# Nanobody variants against glutaredoxin 3

Target, glutaredoxin 3 from Comamonadaceae: MTLKITVYSKSACPQCESAKSLLKARSLPYEEIKIDDEAERLAFYAKCGPAVRQMPQVFINDQRVGGLTGLQAALQQLGL

Starting nanobody (numbered sequentially along the chain): QVQLQESGGGLVQAGGSLRLSCKASGITLSDYYNTWYRQAPGKERELVALIFPNGGPLTVDSVKGRFTISRDNVQNTVYLEMNNLKPEDTAVYYCNANSSDGEENYWGQGTQVTVSS

The two are predicted to dock like this:
Amino acid sequence: MTLKITVYSKSACPQCESAKSLLKARSLPYEEIKIDDEAERLAFYAKCGPAVRQMPQVFINDQRVGGLTGLQAALQQLGL
Amino acid sequence: QVQLQESGGGLVQAGGSLRLSCKASGITLSDYYNTWYRQAPGKERELVALIFPNGGPLTVDSVKGRFTISRDNVQNTVYLEMNNLKPEDTAVYYCNANSSDGEENYWGQGTQVTVSS
């Protein structure tokens, strides 16, 4: 099973580091897209949904699974 | 009370088709990951197909191009359309719903699919 994983992140973000560490620990390749510009980050949150207010935001096969907790749940569902 | 009820299994010849259904009550399926698993005798249960809460499908490589997962949010039902069935697809198929935070996990009782050569 081939997964495309993207982690949207920012600098000074402990949950972003935790998400990346979890993916590395499971040997799951991912692309990181860091958005440090506040205006760009707010626009990104708006595109994700009205309740999205923080990083990280993780996508699997172009489907948003959420932040760290959402990534953990998605990996459990996928058996990884 | 949450209930997932599978149906549509049966005996089919190789090359044939079946459509499995999983009707849910007590939850709204579109708030959950909806997954079909299967388990052949003496083997571990394995993921076959998953649909994300936002509706994006994912299938494992062994069934890619043959199986399609979909969801009807009005009928609160998830489907597995199985085409070009092979004897190795013989298994009990289980419907699963798992919340996006991982705290709720529900299983159906399973439906048997038997593919004769």

All structures here were predicted, and each edit's effect came from comparing modelled interfaces rather than from measurement.

## CDR3 and CDR2 along the target's strand

The first edit, Ser100→Met in the binder's CDR3, was predicted to boost binding greatly. Serine had only grazed the target's helical Gly70 and Ala73, whereas methionine lay against Gln63 and Val65 on a strand, probably helped by its long, flexible, nonpolar side chain. The pose shifted too: the binder's Pro53 and Asn54 engaged Gln63, and its Phe52 traded Val65 for Asn61. This variant became the current lead.

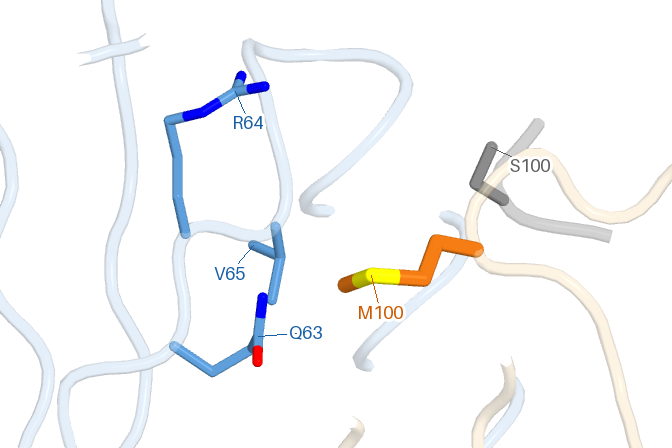
Ser100→Met beside target Gln63, Arg64 and Val65, with the old side chain gray, the new one orange and the target's residues blue. In every panel, a dashed line is a polar contact in that particular model; some don't hold up in repeat predictions, and the text doesn't count them.

Asn54→Tyr, in CDR2, ranked worse. Asparagine had hydrogen-bonded to the backbone of target Asn61 and, through its own backbone, to Gln63. Tyrosine found no lasting partner and the pose moved, suggesting that a bulky ring suited this polar spot poorly.

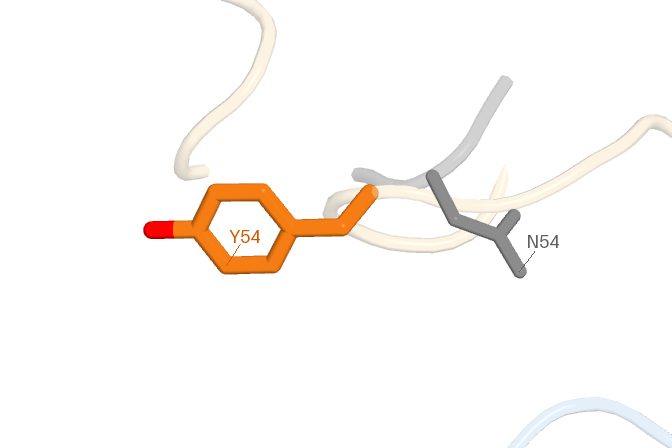
Asn54→Tyr, with the old binder laid onto the new pose and no target residue near enough to draw.

At the same position, Asn54→Ser was predicted to be neutral. Serine gave up the bond to target Asn61 but hydrogen-bonded to Gln63, so a small polar group seemed sufficient. The current lead kept Asn54.

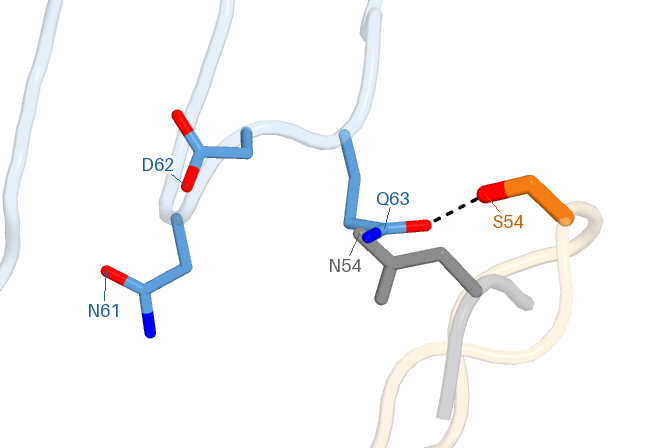
Asn54→Ser with target Asn61, Asp62 and Gln63.

Back in CDR3, Met100→Phe came out far behind in the prediction. The ring still reached target Gln63 but lost Val65, and the binder's Leu50 parted from Gln77. Being hydrophobic was apparently not enough, since a rigid ring cannot follow a surface as methionine can.

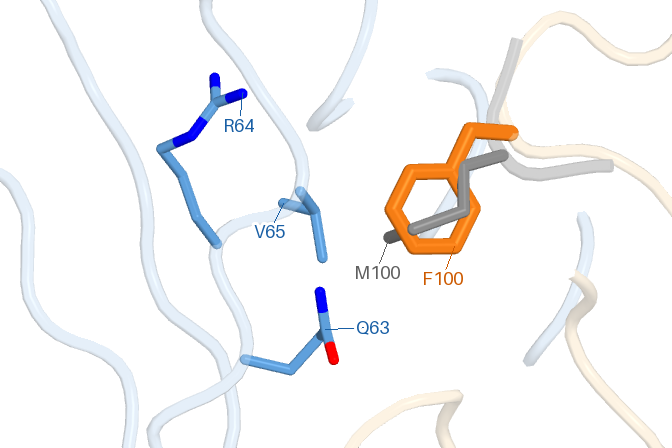
Met100→Phe with target Gln63, Arg64 and Val65.

## The helix face and the loops around it

Asn96→Trp, also in CDR3, was predicted to be strongly deleterious. Asparagine had just brushed Gln77 on the target's helix, and tryptophan made no stable contact. So light a contact hardly explained the size of the drop; the indole may have been too large for the space.

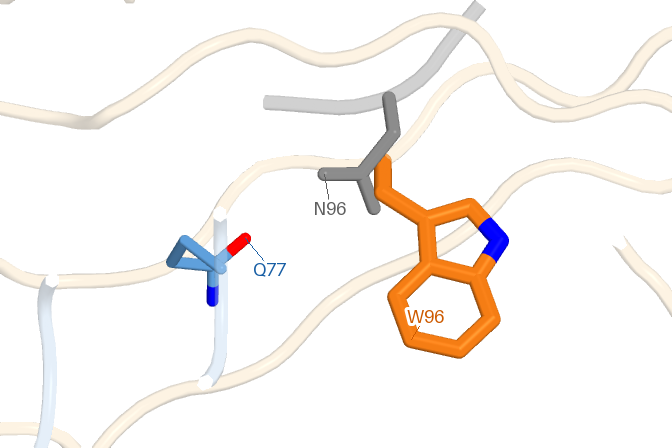
Asn96→Trp near target Gln77.

The CDR2 edit Phe52→Met was predicted to diminish binding. Phenylalanine had rested on target Ile60, Asn61 and Gln63, and methionine held Ile60 and Gln63 but let go of Asn61. A flat ring probably covered this patch better than a slender chain.

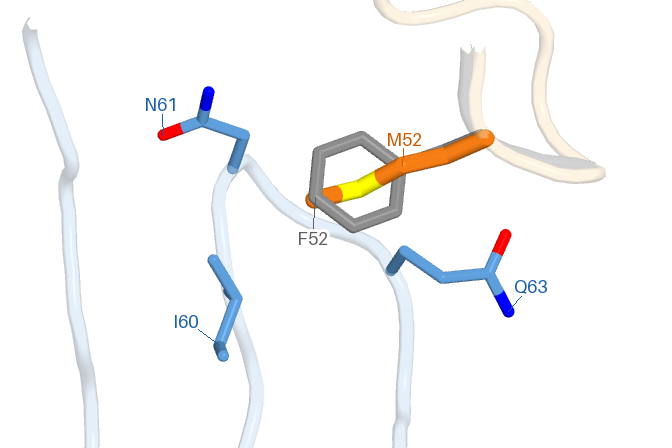
Phe52→Met with target Ile60, Asn61 and Gln63.

Next door, Pro53→Asn ranked far worse. Proline had leaned on target Gln63, and without it the model could not place the binder reliably. Proline restricts the backbone, so it may have been holding CDR2 in shape.

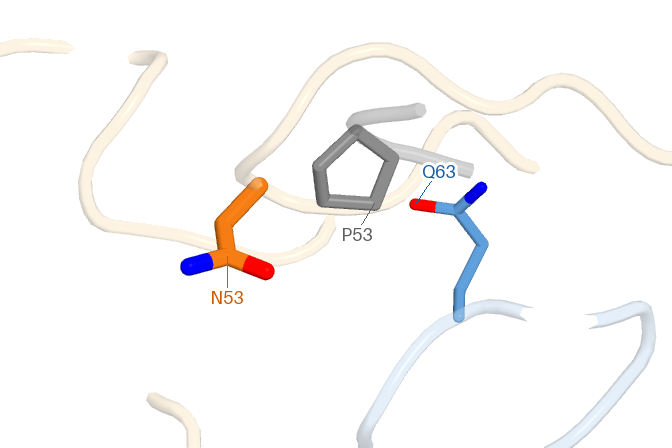
Pro53→Asn beside target Gln63.

In CDR1, Tyr33→Leu was predicted to be very damaging. Tyrosine had lain across Ala74 and Gln77 of the target's helix, while the leucine variant had no dependable docking arrangement. A shorter, branched side chain presumably could not replace the ring's broad face.

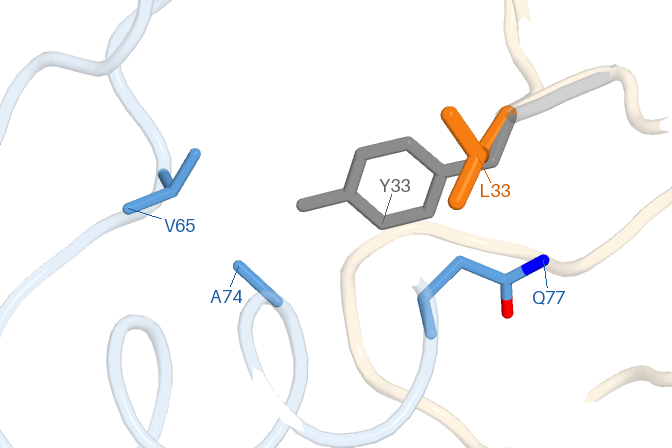
Tyr33→Leu laid onto the earlier design's pose, with target Val65, Ala74 and Gln77.

The more conservative Tyr33→Phe also fell far behind the current lead in the prediction. Phenylalanine touched the same target residues, Ala74 and Gln77, so the contacts did not explain why removing the hydroxyl cost so much in this design.

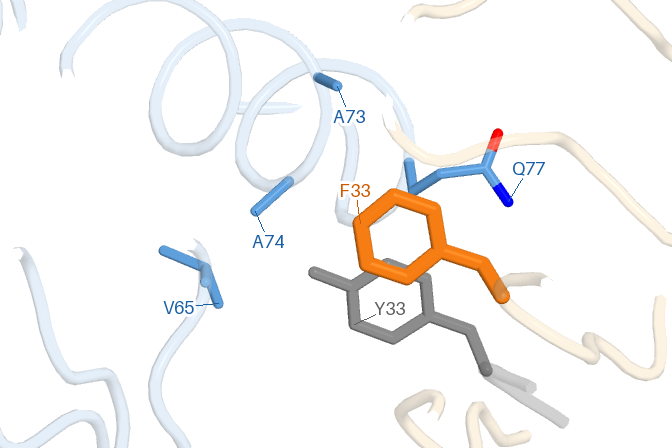
Tyr33→Phe with target Val65, Ala73, Ala74 and Gln77.

Adding a hydroxyl in CDR2, with Phe52→Tyr, was predicted to diminish binding sharply. Phenylalanine's seat on target Ile60, Asn61 and Gln63 gave way to an uncertain placement of the whole binder. The polar tip may have been hard to accommodate near the nonpolar Ile60.

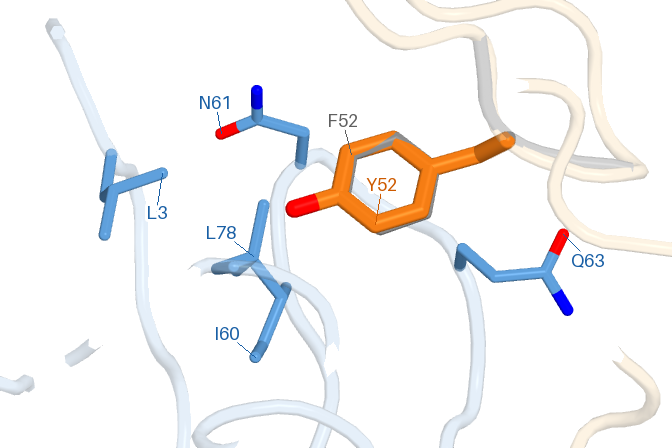
Phe52→Tyr laid onto the earlier design's pose, with target Leu3, Ile60, Asn61, Gln63 and Leu78.

Tyr33→Gly ranked far worse. It removed the side chain that had covered target Ala74 and Gln77, and no trustworthy complex emerged. Together with the leucine result, this suggested that the helix needed a ring against it.

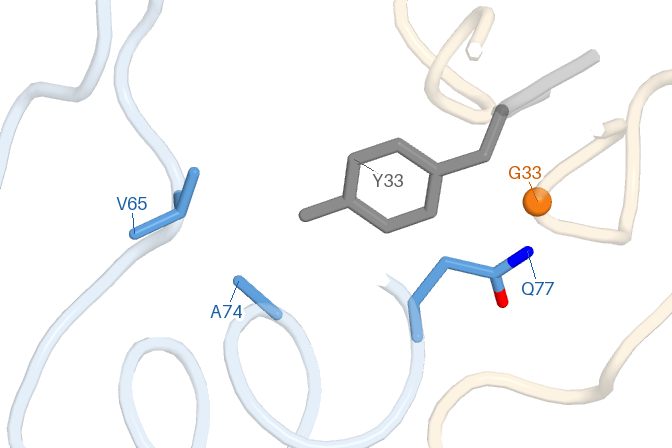
Tyr33→Gly with target Val65, Ala74 and Gln77.

## The target's N-terminus

Leu58→Phe, in CDR2, came out behind in the prediction. Phenylalanine kept leucine's contacts with target Met1 and Leu3 and added Leu78, while the binder's Lys64 reached Met1. The extra contact brought no advantage, for reasons the contacts left unclear, and Leu58 stayed.

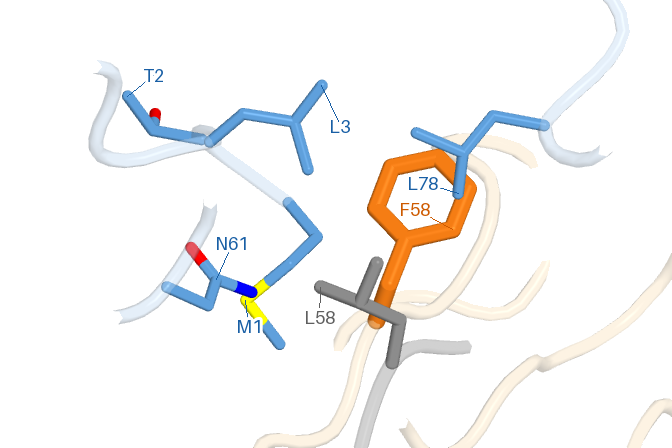
Leu58→Phe with target Met1, Thr2, Leu3, Asn61 and Leu78.

## Around Ala73 on the helix

The CDR3 edit Asn98→Leu was predicted to be beneficial. Asparagine had hydrogen-bonded to target Gln77; leucine gave up that bond but stayed against Gln77 and extended to Ala73, whose methyl group plausibly suited a nonpolar neighbour. The binder's framework Tyr37 now hydrogen-bonded to Gln77, perhaps compensating. In CDR2, Phe52 moved from Asn61 back to Val65, and Pro53 and Asn54 loosened their hold on Gln63. The variant, carrying Leu98 and Met100, became the current lead.

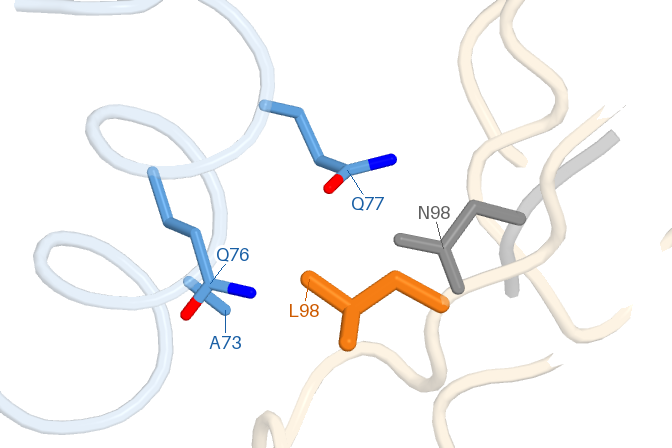
Asn98→Leu with target Ala73, Gln76 and Gln77.

Tried again on this background, Tyr33→Phe ranked better. Where tyrosine had covered target Ala74 and Gln77, phenylalanine now met Val65, Ala73 and Ala74, a wholly nonpolar set well matched to a plain ring. The backbone of the binder's Gly56 also gained a hydrogen bond to Gln63, although Leu50 lost touch with Gln77. Only Leu98 distinguished this variant from the earlier Phe33 one, so the edit's value depended on position 98, perhaps because leucine let the ring settle differently. Phe33 joined the current lead.

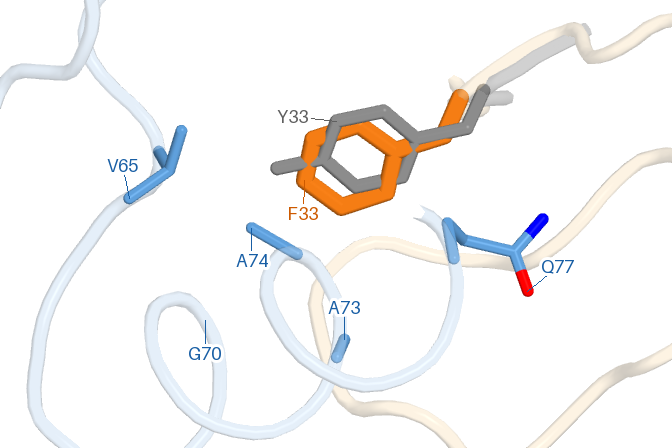
Tyr33→Phe with target Val65, Gly70, Ala73, Ala74 and Gln77.

Phe33→Pro was predicted to be highly deleterious. With the ring over target Val65, Ala73 and Ala74 gone, the model found no convincing way to dock the binder. Proline offered little reach and may also have distorted the backbone.

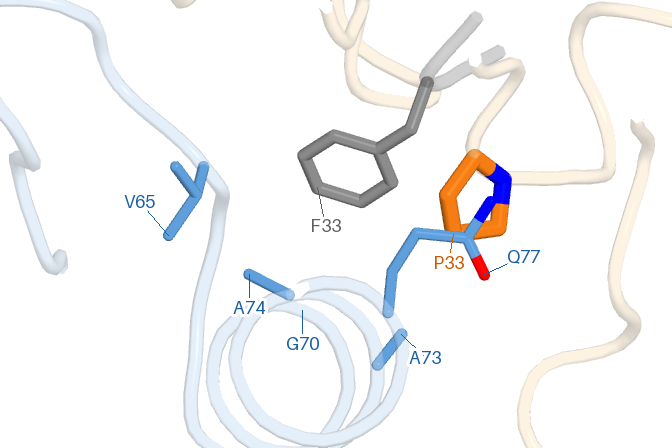
Phe33→Pro with target Val65, Gly70, Ala73, Ala74 and Gln77.

## Across the strand and helix

Gly56→Ser, in CDR2, ranked far worse. Glycine's backbone hydrogen bond to target Gln63 disappeared, and serine merely skimmed Asn61. The binder's Pro53 and Asn54 returned to Gln63, but Phe52 lost Val65. The loop may have relied on glycine's backbone freedom to make its close approach.

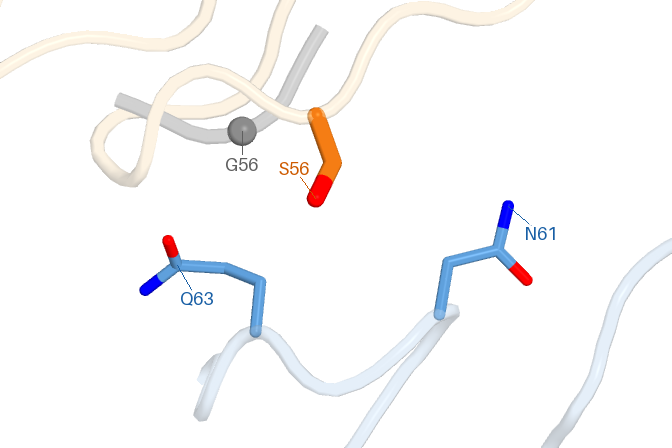
Gly56→Ser with target Asn61 and Gln63.

Asn54→Ile was predicted to diminish binding. By this stage asparagine had only a faint contact with target Gln63 and Arg64, and isoleucine kept no steady one, though the binder's Leu50 regained Gln77. Taken with tyrosine and serine, this pointed to a preference for small polar residues here.

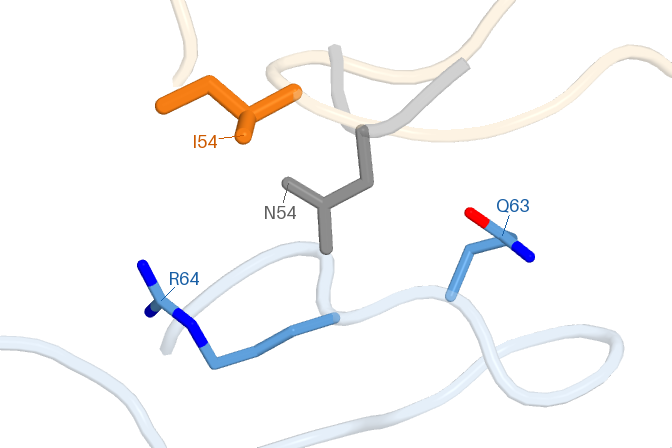
Asn54→Ile near target Gln63 and Arg64.

In CDR3, Leu98→Glu came out far behind in the prediction. Leucine had been tucked against target Ala73 and Gln77, whereas the glutamate variant could not be positioned with any certainty. Burying a charge beside an alanine, with no opposite charge to meet it, was the likely problem.

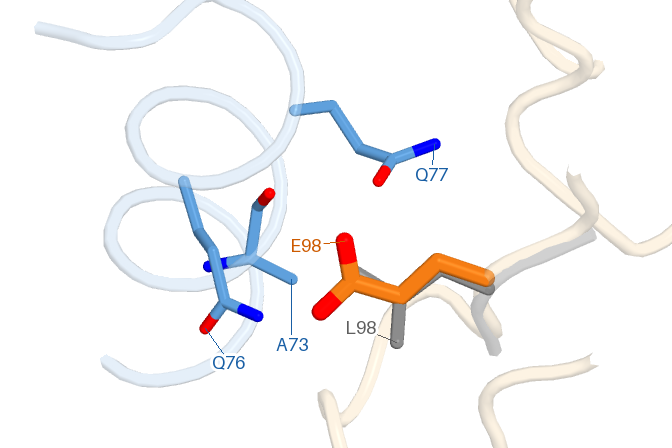
Leu98→Glu with target Ala73, Gln76 and Gln77.

Phe52→Tyr, repeated on the current lead, was again predicted to be very damaging. This time tyrosine retained phenylalanine's contacts with target Ile60, Gln63 and Val65, and the binder's Leu98 even picked up Gln76. The contacts therefore did not account for the drop, though both attempts were consistent with a hydroxyl being costly to bury here.

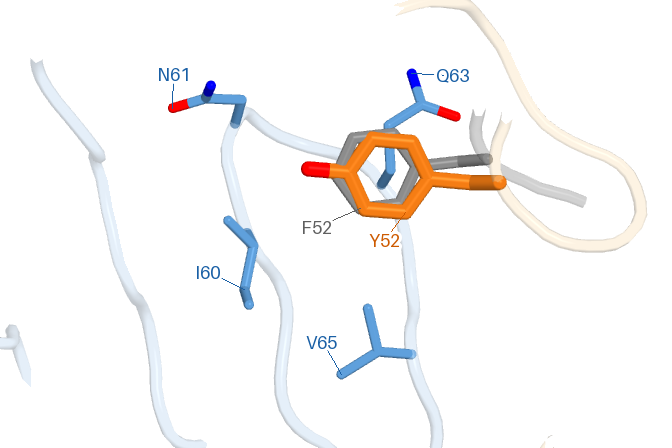
Phe52→Tyr with target Ile60, Asn61, Gln63 and Val65.

## The complex as a whole

The best design overall carried Tyr33→Phe + Asn98→Leu + Ser100→Met. It ranked far better than the starting nanobody, and its interface was predicted with confidence.

Final sequence: QVQLQESGGGLVQAGGSLRLSCKASGITLSDYFNTWYRQAPGKERELVALIFPNGGPLTVDSVKGRFTISRDNVQNTVYLEMNNLKPEDTAVYYCNALSMDGEENYWGQGTQVTVSS

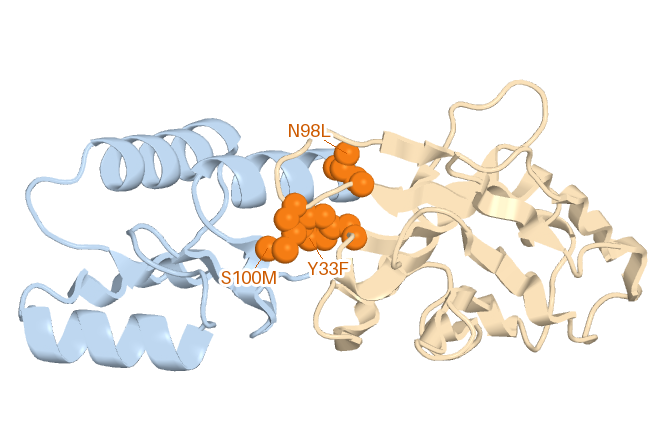
The final complex, with the target pale blue, the binder pale orange and the side chains that differ from the start as orange spheres.

## What the target asked of a binder

The predictions favored nonpolar cover over the target's strand residues Ile60 and Val65 and its helical Ala73 and Ala74. On the binder, that meant a flexible methionine at 100, phenylalanine at 52, leucine at 98 and an aromatic ring at 33. Phenylalanine was preferred at 33 alongside Leu98, but tyrosine alongside Asn98, so these positions were best judged together.

Polar contacts completed the modelled interface. The binder's Thr35, Tyr37 and Asn96 hydrogen-bonded to target Gln77, its Gly56 backbone to Gln63, and its Asp61 to the backbone of Met1. Its Leu47, Leu50 and Leu58 covered target Leu78. Of these, only positions 56, 58 and 96 were varied, so the others' roles rested on the structure alone.

In CDR2, the predictions favored keeping Pro53, Gly56 and a small polar residue at 54. They argued against bulky rings at 54, 58, 96 and 100, isoleucine at 54, tyrosine or methionine at 52, a negative charge at 98, and giving up the aromatic ring at 33.